The surface that the nanobody covered on its target, a MarR family transcriptional regulator from Actinomycetota, was largely helical, with a short stretch of strand and loop at one edge. None of the designs was made or assayed, so all structures and binding effects are computed predictions.

Target sequence: MSPEVHPLLPADPSVRLFRVVLTLATHLRTRMDQRLGAVDLTTQQAGVLTFVSAHPGSPTLGEVARALGTSHQNARQVVAALERKDLLEVRADASDGRVRRLAVTHRVAATFAERDLEDHQEVRRWLAPLTDDEQRHVAALLTRVLAELGSAQGRGTRGP

Starting nanobody, numbered sequentially along the chain: QVQLQESGGGLVQAGGSLRLSCAASGYTSNIFLFGWYRQAPGKEREFVAAILINGLAGYADSVKGRFTISRDNAKNTVYLQMNSLKPEDTAVYYCAARDAKELFLGYWGQGTQVTVSS

Predicted starting complex, target first:
């Protein structure tokens, strides 16, 4: 693990914490993206598969685009890639043939289940410099901040 | 949170069958995937089978055609029907579950021993 060194780390504890959290998040995401690459998935592709898998029905392409915060055109491209990999099926809606509905294939169950075991073990390794108690404590503190930011953002997203 | 309890393990002759059960209790509303995993002595834990909330199932190559995973939503119970058992299937079998909000399997049972004698 690289030392937490940035040549210009701020003296203010709040600003220092902000920079450290952002830097750590970047490192963790890069490591996870590398692991997703080993199973030939992108972050957007994994997000689509998770959304469709957890959806109570068979979502439309528009619902996927909205949930992921992306354009309809980009969602269509991601879905096409997943269809080529036999991870997703696209079917016409029963009542409106112009509407496309998405379903995951059986390959998704094995893909998630197998990947999850190994990825969880790797995350444990990445965070191993902290004890279990330290991990719980840091998670609790950061979760408190996340809850407050979520409340403020929710109020702001309604707009004028 | 979610608690998982396996049952149905035991000793069986090669070629025989066994059915494992995994009862889920607690707050299960966000669980979208259940999986079975196994760990033989001296080996790493490995994937066996998984089932999505919509009923689609996936299997490790070593068990395809012999094992069937299923779910009874009313009972919050997941089953693993194991047919044509081989000595290499001998292991502790674990049930696990994934919440839609989690990146990984967040919940694990304590395991049930399956022993297949030759």
């Amino acid at each position: 693990m690289s030392p937490e060194v940035h040549p210009l780390l701020p003296a203010d504890p709040s600003v220092r914490l902000f920079r450290v959290v952002l830097t750590l998040a970047t490192h963790l995401r890069t490591r996870m993206d590398q692991r997703l690459g080993a199973v030939d998935l992108t972050t957007q592709q994994a997000g689509v598969l998770t959304f469709v898998s957890a959806h109570p029905g068979s979502p439309t392409l528009g619902e996927v685009a909205r949930a992921l915060g992306t354009s309809h055109q980009n969602a269509r491209q991601v879905v096409a890639a997943l269809e080529r990999k036999d991870l997703l099926e696209v079917r016409a809606d029963a009542s409106d043939g112009r509407v496309r509905r998405l379903a995951v294939t059986h390959r998704v169950a094995a893909t998630f289940a197998e990947r999850d075991l190994e990825d969880h073990q790797e995350v444990r390794r990445w965070l191993a410099p902290l004890t279990d108690d330290e991990q719980r404590h840091v998670a609790a503190l950061l979760t408190r901040v996340l809850a407050e930011l979520g409340s403020a953002q929710g109020r702001g997203t309604r707009g004028p | 949170q979610v608690q998982l309890q396996e049952s149905g393990g035991g000793l069986v002759q090669a070629g025989g069958s066994l059915r494992l059960s995994c009862a889920a209790s607690g707050y299960t509303s966000n669980i979208f995937l259940f999986g079975w995993y196994r760990q033989a002595p001296g080996k790493e834990r490995e994937f066996v089978a998984a089932i999505l909330i919509n009923g689609l199932a996936g299997y490790a190559d070593s068990v395809k055609g012999r094992f069937t995973i299923s779910r009874d939503n009313a009972k919050n119970t997941v089953y693993l029907q194991m047919n044509s058992l081989k000595p290499e299937d001998t292991a502790v079998y674990y049930c696990a579950a994934r919440d839609a909000k989690e990146l990984f399997l967040g919940y694990w049972g304590q395991g049930t021993q399956v022993t297949v004698s030759s």

At the outset, the binder's CDR1 lay against target Ser53, Ala54 and Phe112, its CDR2 against Val104 to Ala109, and its CDR3 against Met32 and Asp116 to Val123. Framework residues covered target Ala110, Ala113, Glu114 and Leu117. Each round altered the template, the best design so far, and was compared with it.

The first round, L33F+L52V, changed binder Leu33, which rested on target Phe112, and Leu52, which rested on target Ala109. Predicted binding was much weaker, with no reliable pose. One side chain grew while the other shortened, and either could have spoiled the fit.

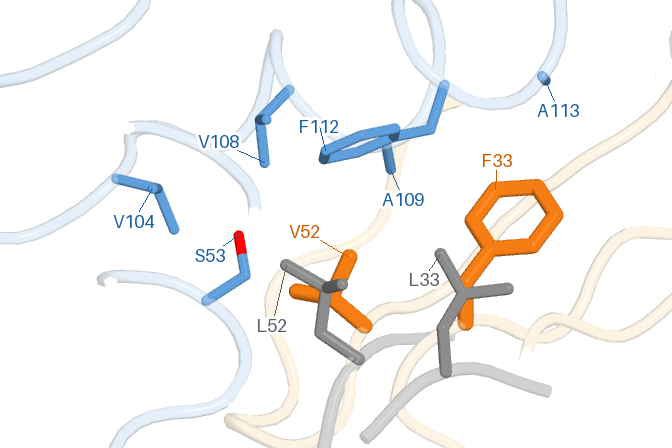
L33F+L52V beside target Ala109 and Phe112, with old side chains gray, new ones orange and target residues blue. The close-ups each come from a single predicted structure, whose polar contacts are dashed; the description keeps to bonds found in a majority of the models.

In A50Y+G58L+L105R, binder Ala50 had packed against target Ala109, Gly58 had grazed Ala109 and Ala110, and Leu105 had met Asp116. The variant ranked far lower and could not be placed with confidence. Small residues let a binder approach a helix closely, so added bulk at 50 or 58 may have obstructed it.

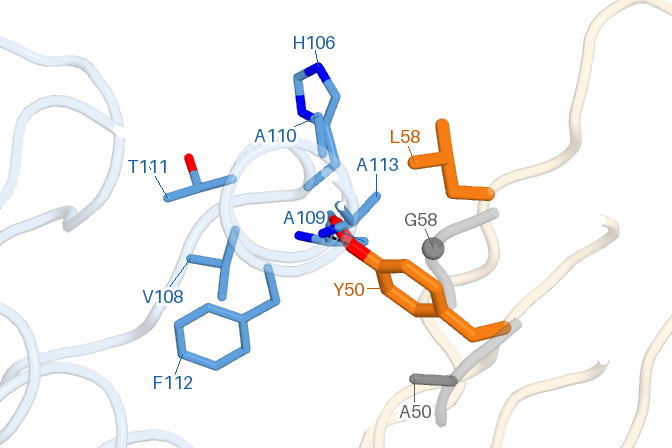
A50Y+G58L near target Ala109 and Ala110.

R98N+A100V+F104M replaced the binder's Arg98, salt-bridged to target Asp116; Ala100, at the fringe of target Thr50 and Ala54; and Phe104, against target Met32, Asp119, His120 and Val123. Predicted binding weakened. Asn98 hardly reached Asp116, Val100 stayed peripheral, and Met104 kept only Met32. Losing the charge pair or the ring's broad packing could account for this.

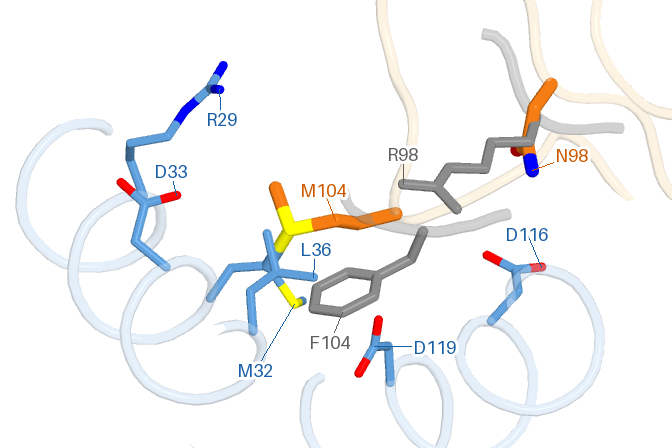
R98N+F104M near target Met32, Asp116 and Asp119, with the old binder laid onto the new pose.

A100N+L105M revisited binder Ala100, still marginal, and Leu105, on target Asp116. This design ranked higher and became the template. Asn100 remained marginal, while Met105 packed against Asp116 and added a backbone hydrogen bond to it. Unbranched methionine may have let the loop settle closer, although it was not tried alone. Binder Arg98 lost its salt bridge, which was apparently dispensable.

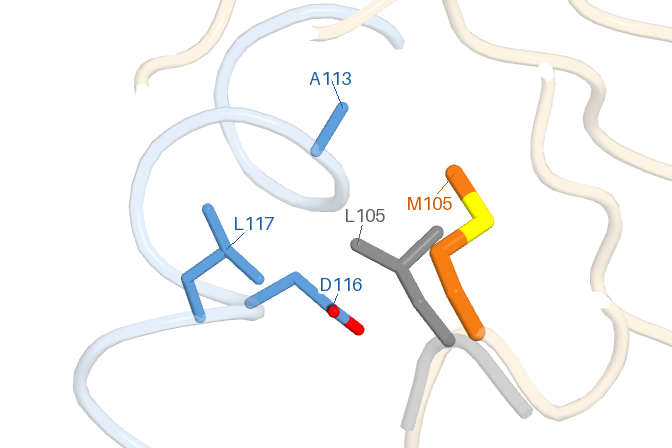
L105M beside target Ala113, Asp116 and Leu117.

Next, L33D+L52A+G58N altered binder Leu33 on target Phe112, Leu52, now on both Val108 and Ala109, and Gly58 near Ala109 and Ala110. Predicted binding fell steeply, and no dependable pose emerged. A carboxylate beside an aromatic ring and a truncated side chain at 52 would both sacrifice hydrophobic contact.

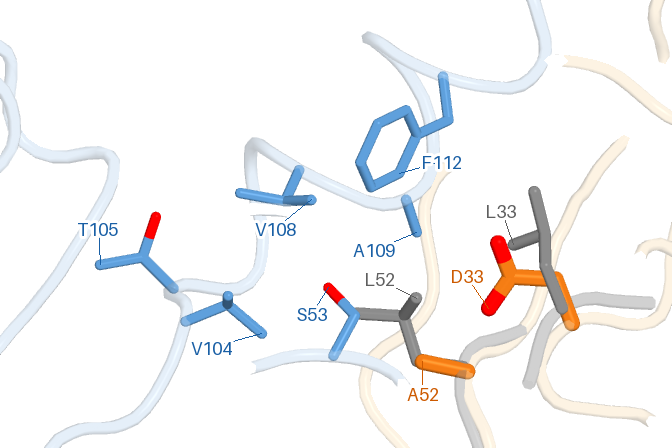
L33D+L52A near target Val108, Ala109 and Phe112, with the variant laid onto the earlier design's pose.

L33I+L56N+F104Y involved binder Leu33 on target Phe112, Leu56 on target Val104, Thr105 and His106, and Phe104 on target Asp116, Asp119, His120 and Val123. The design ranked much lower. Ile33 left Phe112 and only brushed Ala109, and Tyr104 retained just His120. Asn56 kept His106 and hydrogen-bonded to the backbone of target Val104 and Thr105, but these bonds seemingly could not offset the lost packing.

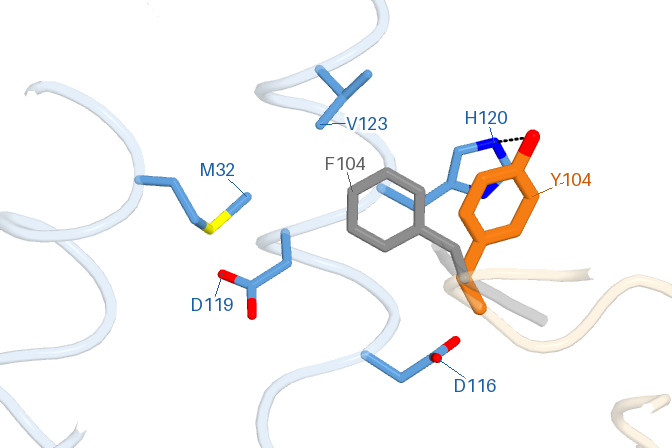
F104Y among target Asp116, Asp119, His120 and Val123.

With L33F+L52F+A57K, rings replaced the binder leucines on target Phe112, Val108 and Ala109, and lysine replaced Ala57, which skirted target His106 and Ala109. Predicted binding was far weaker, and the pose uncertain. Since both larger and smaller replacements for the leucines had appeared in low-ranking variants, shape probably mattered as well as hydrophobicity.

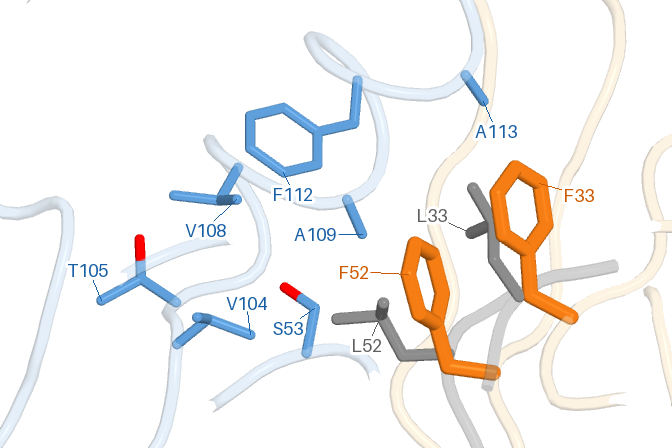
L33F+L52F near target Val108, Ala109 and Phe112.

N30G+L103F changed binder Asn30, which had no lasting target contact, and Leu103, which just reached target Asp116. Predicted binding was stronger, and both substitutions were carried forward. Gly30 made no steady contact either, but Phe103 packed against target Met32. Methionine pairs well with aromatic rings, making this the likelier source of the gain, though an indirect effect of glycine remained possible.

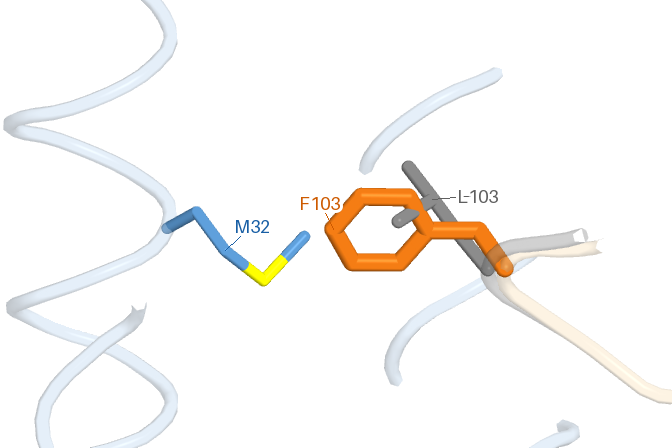
L103F beside target Met32.

In G58Y+Y59F+R98T, binder Gly58 and Tyr59 had lightly touched the helix around target Ala110, while Arg98 by then donated a hydrogen bond to target Thr50. The variant ranked far below the template and lacked a trustworthy pose. Crowding at 58 and loss of arginine's reach were both plausible causes.

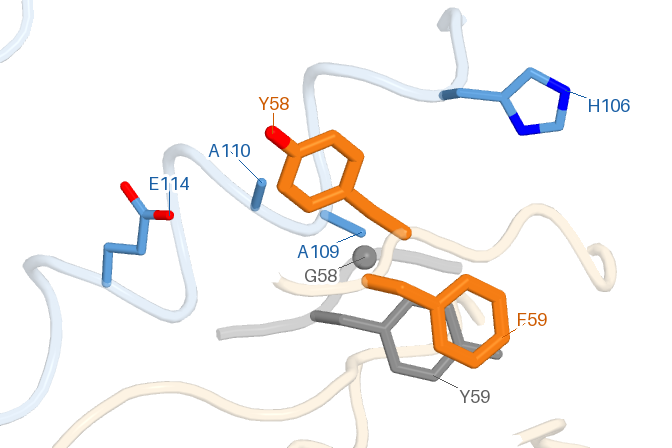
G58Y+Y59F near target Ala109, Ala110 and Glu114.

R98Y+M105I exchanged binder Arg98, bonded to target Thr50, and Met105, bonded to target Asp116. Predicted binding dropped sharply. The pose shifted: Tyr98 packed on target Phe112 and Leu117 and bonded to the Phe112 backbone, while Ile105 moved to His120 and Val123. Binder Phe104 took over target Met32 from Phe103, and packing on target Thr105 and Ala110 was lost. The new contacts appeared to come at the expense of the original fit.

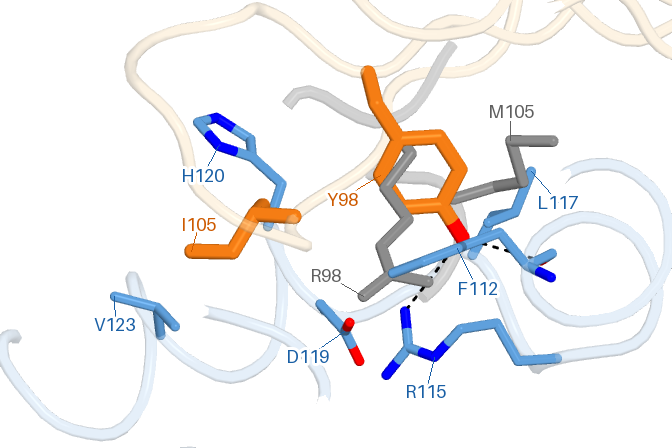
R98Y+M105I near target Phe112, Leu117, His120 and Val123, with the old binder laid onto the new pose.

F32S+F104W altered two binder rings, Phe32 on target Thr50, Ser53, Ala54 and Phe112, and Phe104 on the stretch from target Asp116 to Val123. It ranked much lower. Trp104 preserved the old contacts and added target Met32, whereas Ser32 kept only Ala54, and binder Leu33 lost Phe112. This pointed to the missing ring at 32, without clearing tryptophan.

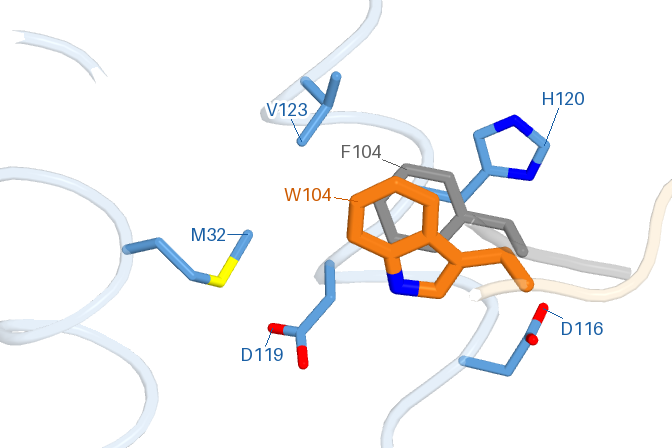
F104W among target Met32, Asp116, Asp119, His120 and Val123.

F34M+G106S concerned two binder residues without steady target contacts. Predicted binding was essentially unchanged, and the template was retained. Neither new side chain engaged the target, which probably explains the tolerance, although binder Asn100 gained packing on target Ala54.

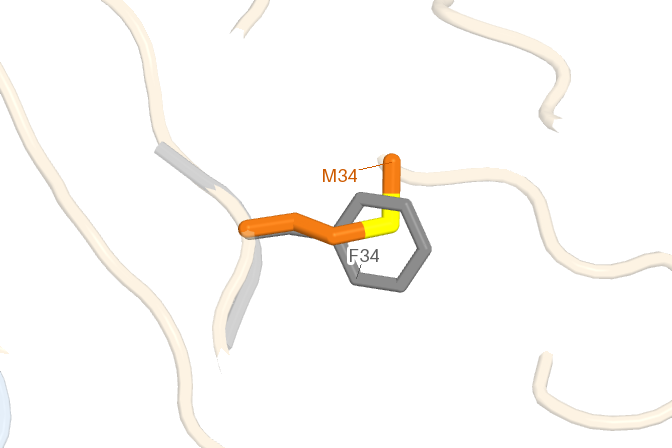
F34M, with no target residue close enough to be drawn.

A57S+F104D changed binder Ala57, at the edge of target His106 and Ala109, and Phe104, on target Asp116, Asp119, His120 and Val123. The ranking fell a long way, and no credible pose was found. Aspartate would remove the ring's packing and bring a negative charge near the target's two carboxylates, a likely source of repulsion.

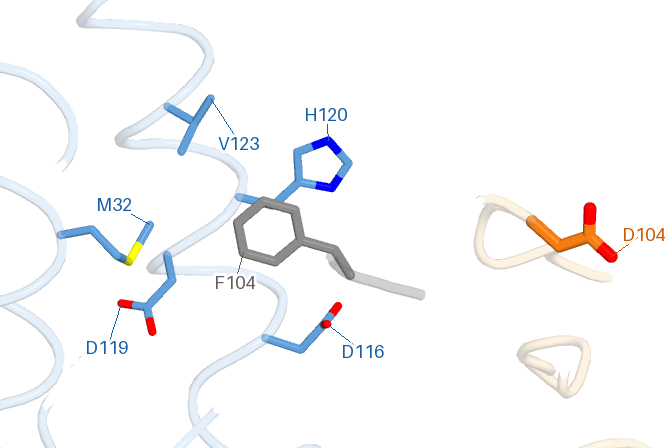
F104D near target Asp116, Asp119 and His120, with the variant laid onto the earlier design's pose.

N54L+G58D replaced binder Asn54, which grazed target Val104, and Gly58, close to target Ala109 and Ala110. Predicted binding was far weaker. Leu54 only skimmed target Ser53 to Pro56, and Asp58 packed on Ala110. Binder Arg98 traded target Thr50 for the backbone of Arg115, bringing like charges together, while packing on target Ala54 and Leu117 was reduced. A side chain at 58 may have nudged the binder out of place.

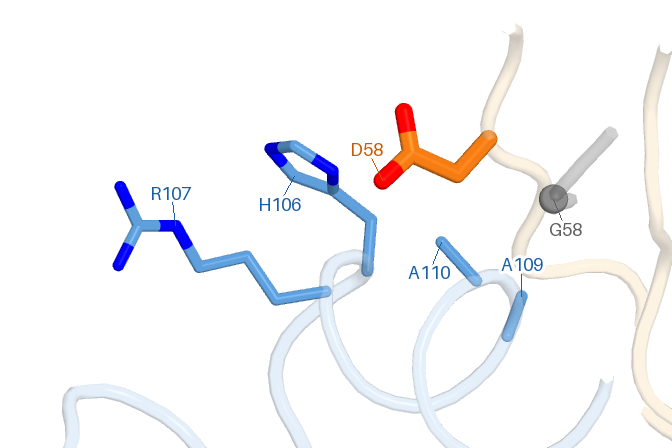
G58D near target His106, Ala109 and Ala110.

In S29F+N100A+K101R, binder Ser29 and Lys101 had no persistent contacts, and Asn100 lay loosely by target Thr50 and Ala54. The design ranked higher and became the new template. The new residues touched no more than the old ones, so their contacts did not explain the gain. Elsewhere, binder Leu56 gained packing on target Val104, and Phe103 on target Thr43, perhaps through small adjustments of the loops.

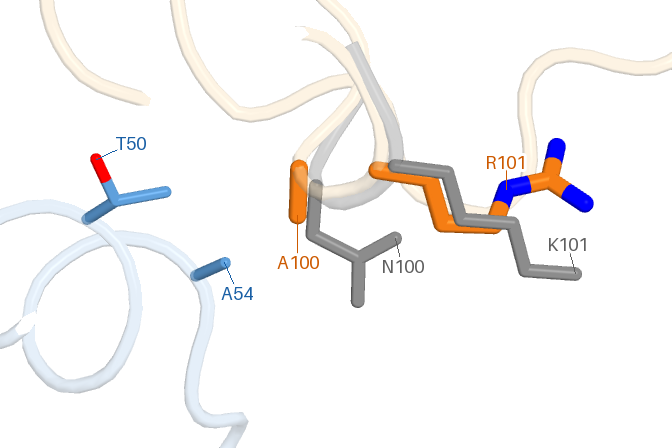
N100A+K101R with target Thr50 and Ala54.

L52I+R98S changed binder Leu52, on target Val108 and Ala109, and Arg98, bonded to target Thr50. Predicted binding weakened greatly. Ile52 kept only Ala109, Ser98 had no stable partner, and binder Phe103 lost target Thr43, though Phe104 gained Met32. Both replacements seemed to lack the reach of the originals.

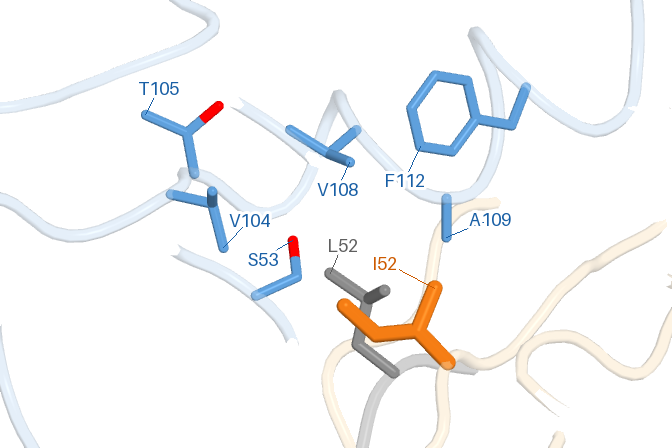
L52I beside target Val108 and Ala109.

A50S+L52V+G58W altered binder Ala50, Leu52 and Gly58, all gathered around target Ala109. The variant ranked far lower, with no convincing pose. Added polarity, a shorter side chain or a bulky indole could each have disturbed this close nonpolar fit.

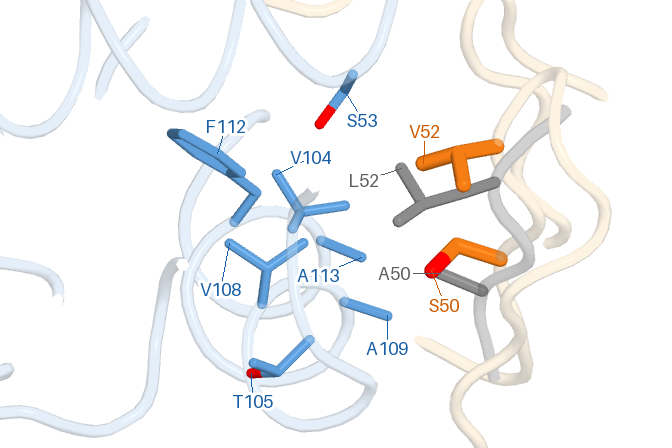
A50S+L52V near target Val108, Ala109 and Phe112.

The best design overall was the template formed by S29F+N100A+K101R. It differed from the start by S29F+N30G+K101R+L103F+L105M, position 100 having returned to alanine. It ranked far higher than the starting nanobody, and its interface was predicted with confidence.

Final sequence: QVQLQESGGGLVQAGGSLRLSCAASGYTFGIFLFGWYRQAPGKEREFVAAILINGLAGYADSVKGRFTISRDNAKNTVYLQMNSLKPEDTAVYYCAARDAREFFMGYWGQGTQVTVSS

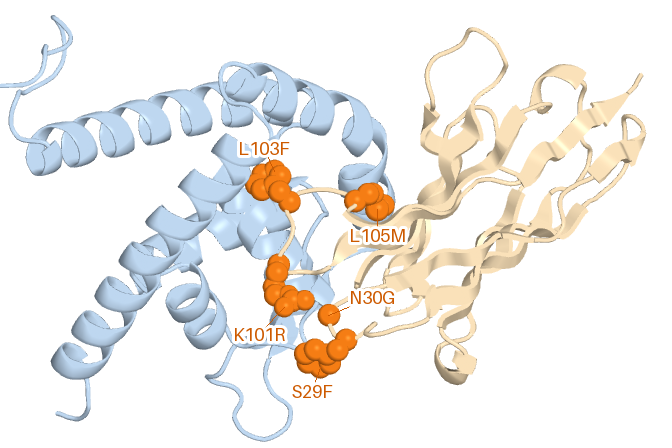
The final complex, with the target pale blue, the binder pale orange and side chains that differ from the start as orange spheres.

For this target, the predictions favored close, mostly nonpolar packing along the helix from Val108 to Val123. At one end, the preferred binder had Phe32 and Leu33 on target Phe112, Leu52 on Val108 and Ala109, Leu56 on Val104 to His106, and small Ala50 and Gly58 facing Ala109. At the other, it had Phe103 on target Met32 and Thr43, Phe104 on Asp116, Asp119, His120 and Val123, and flexible Met105 on Asp116. Long, polar binder Arg98 reached target Thr50. Framework Tyr37, Arg45, Phe47 and Trp108 covered the middle of the helix, but were never varied.

The predictions disfavored any side chain tried at binder position 58, reshaping the leucines at 33 and 52, replacing Arg98 or the rings at 32 and 104, and, most clearly on chemical grounds, placing an acid near target Asp116 and Asp119. Because substitutions always came in groups, these preferences were inferences from recurring patterns. The predicted gains came from rounds that changed CDR3 and the exposed edge of CDR1 while leaving the central packing residues intact.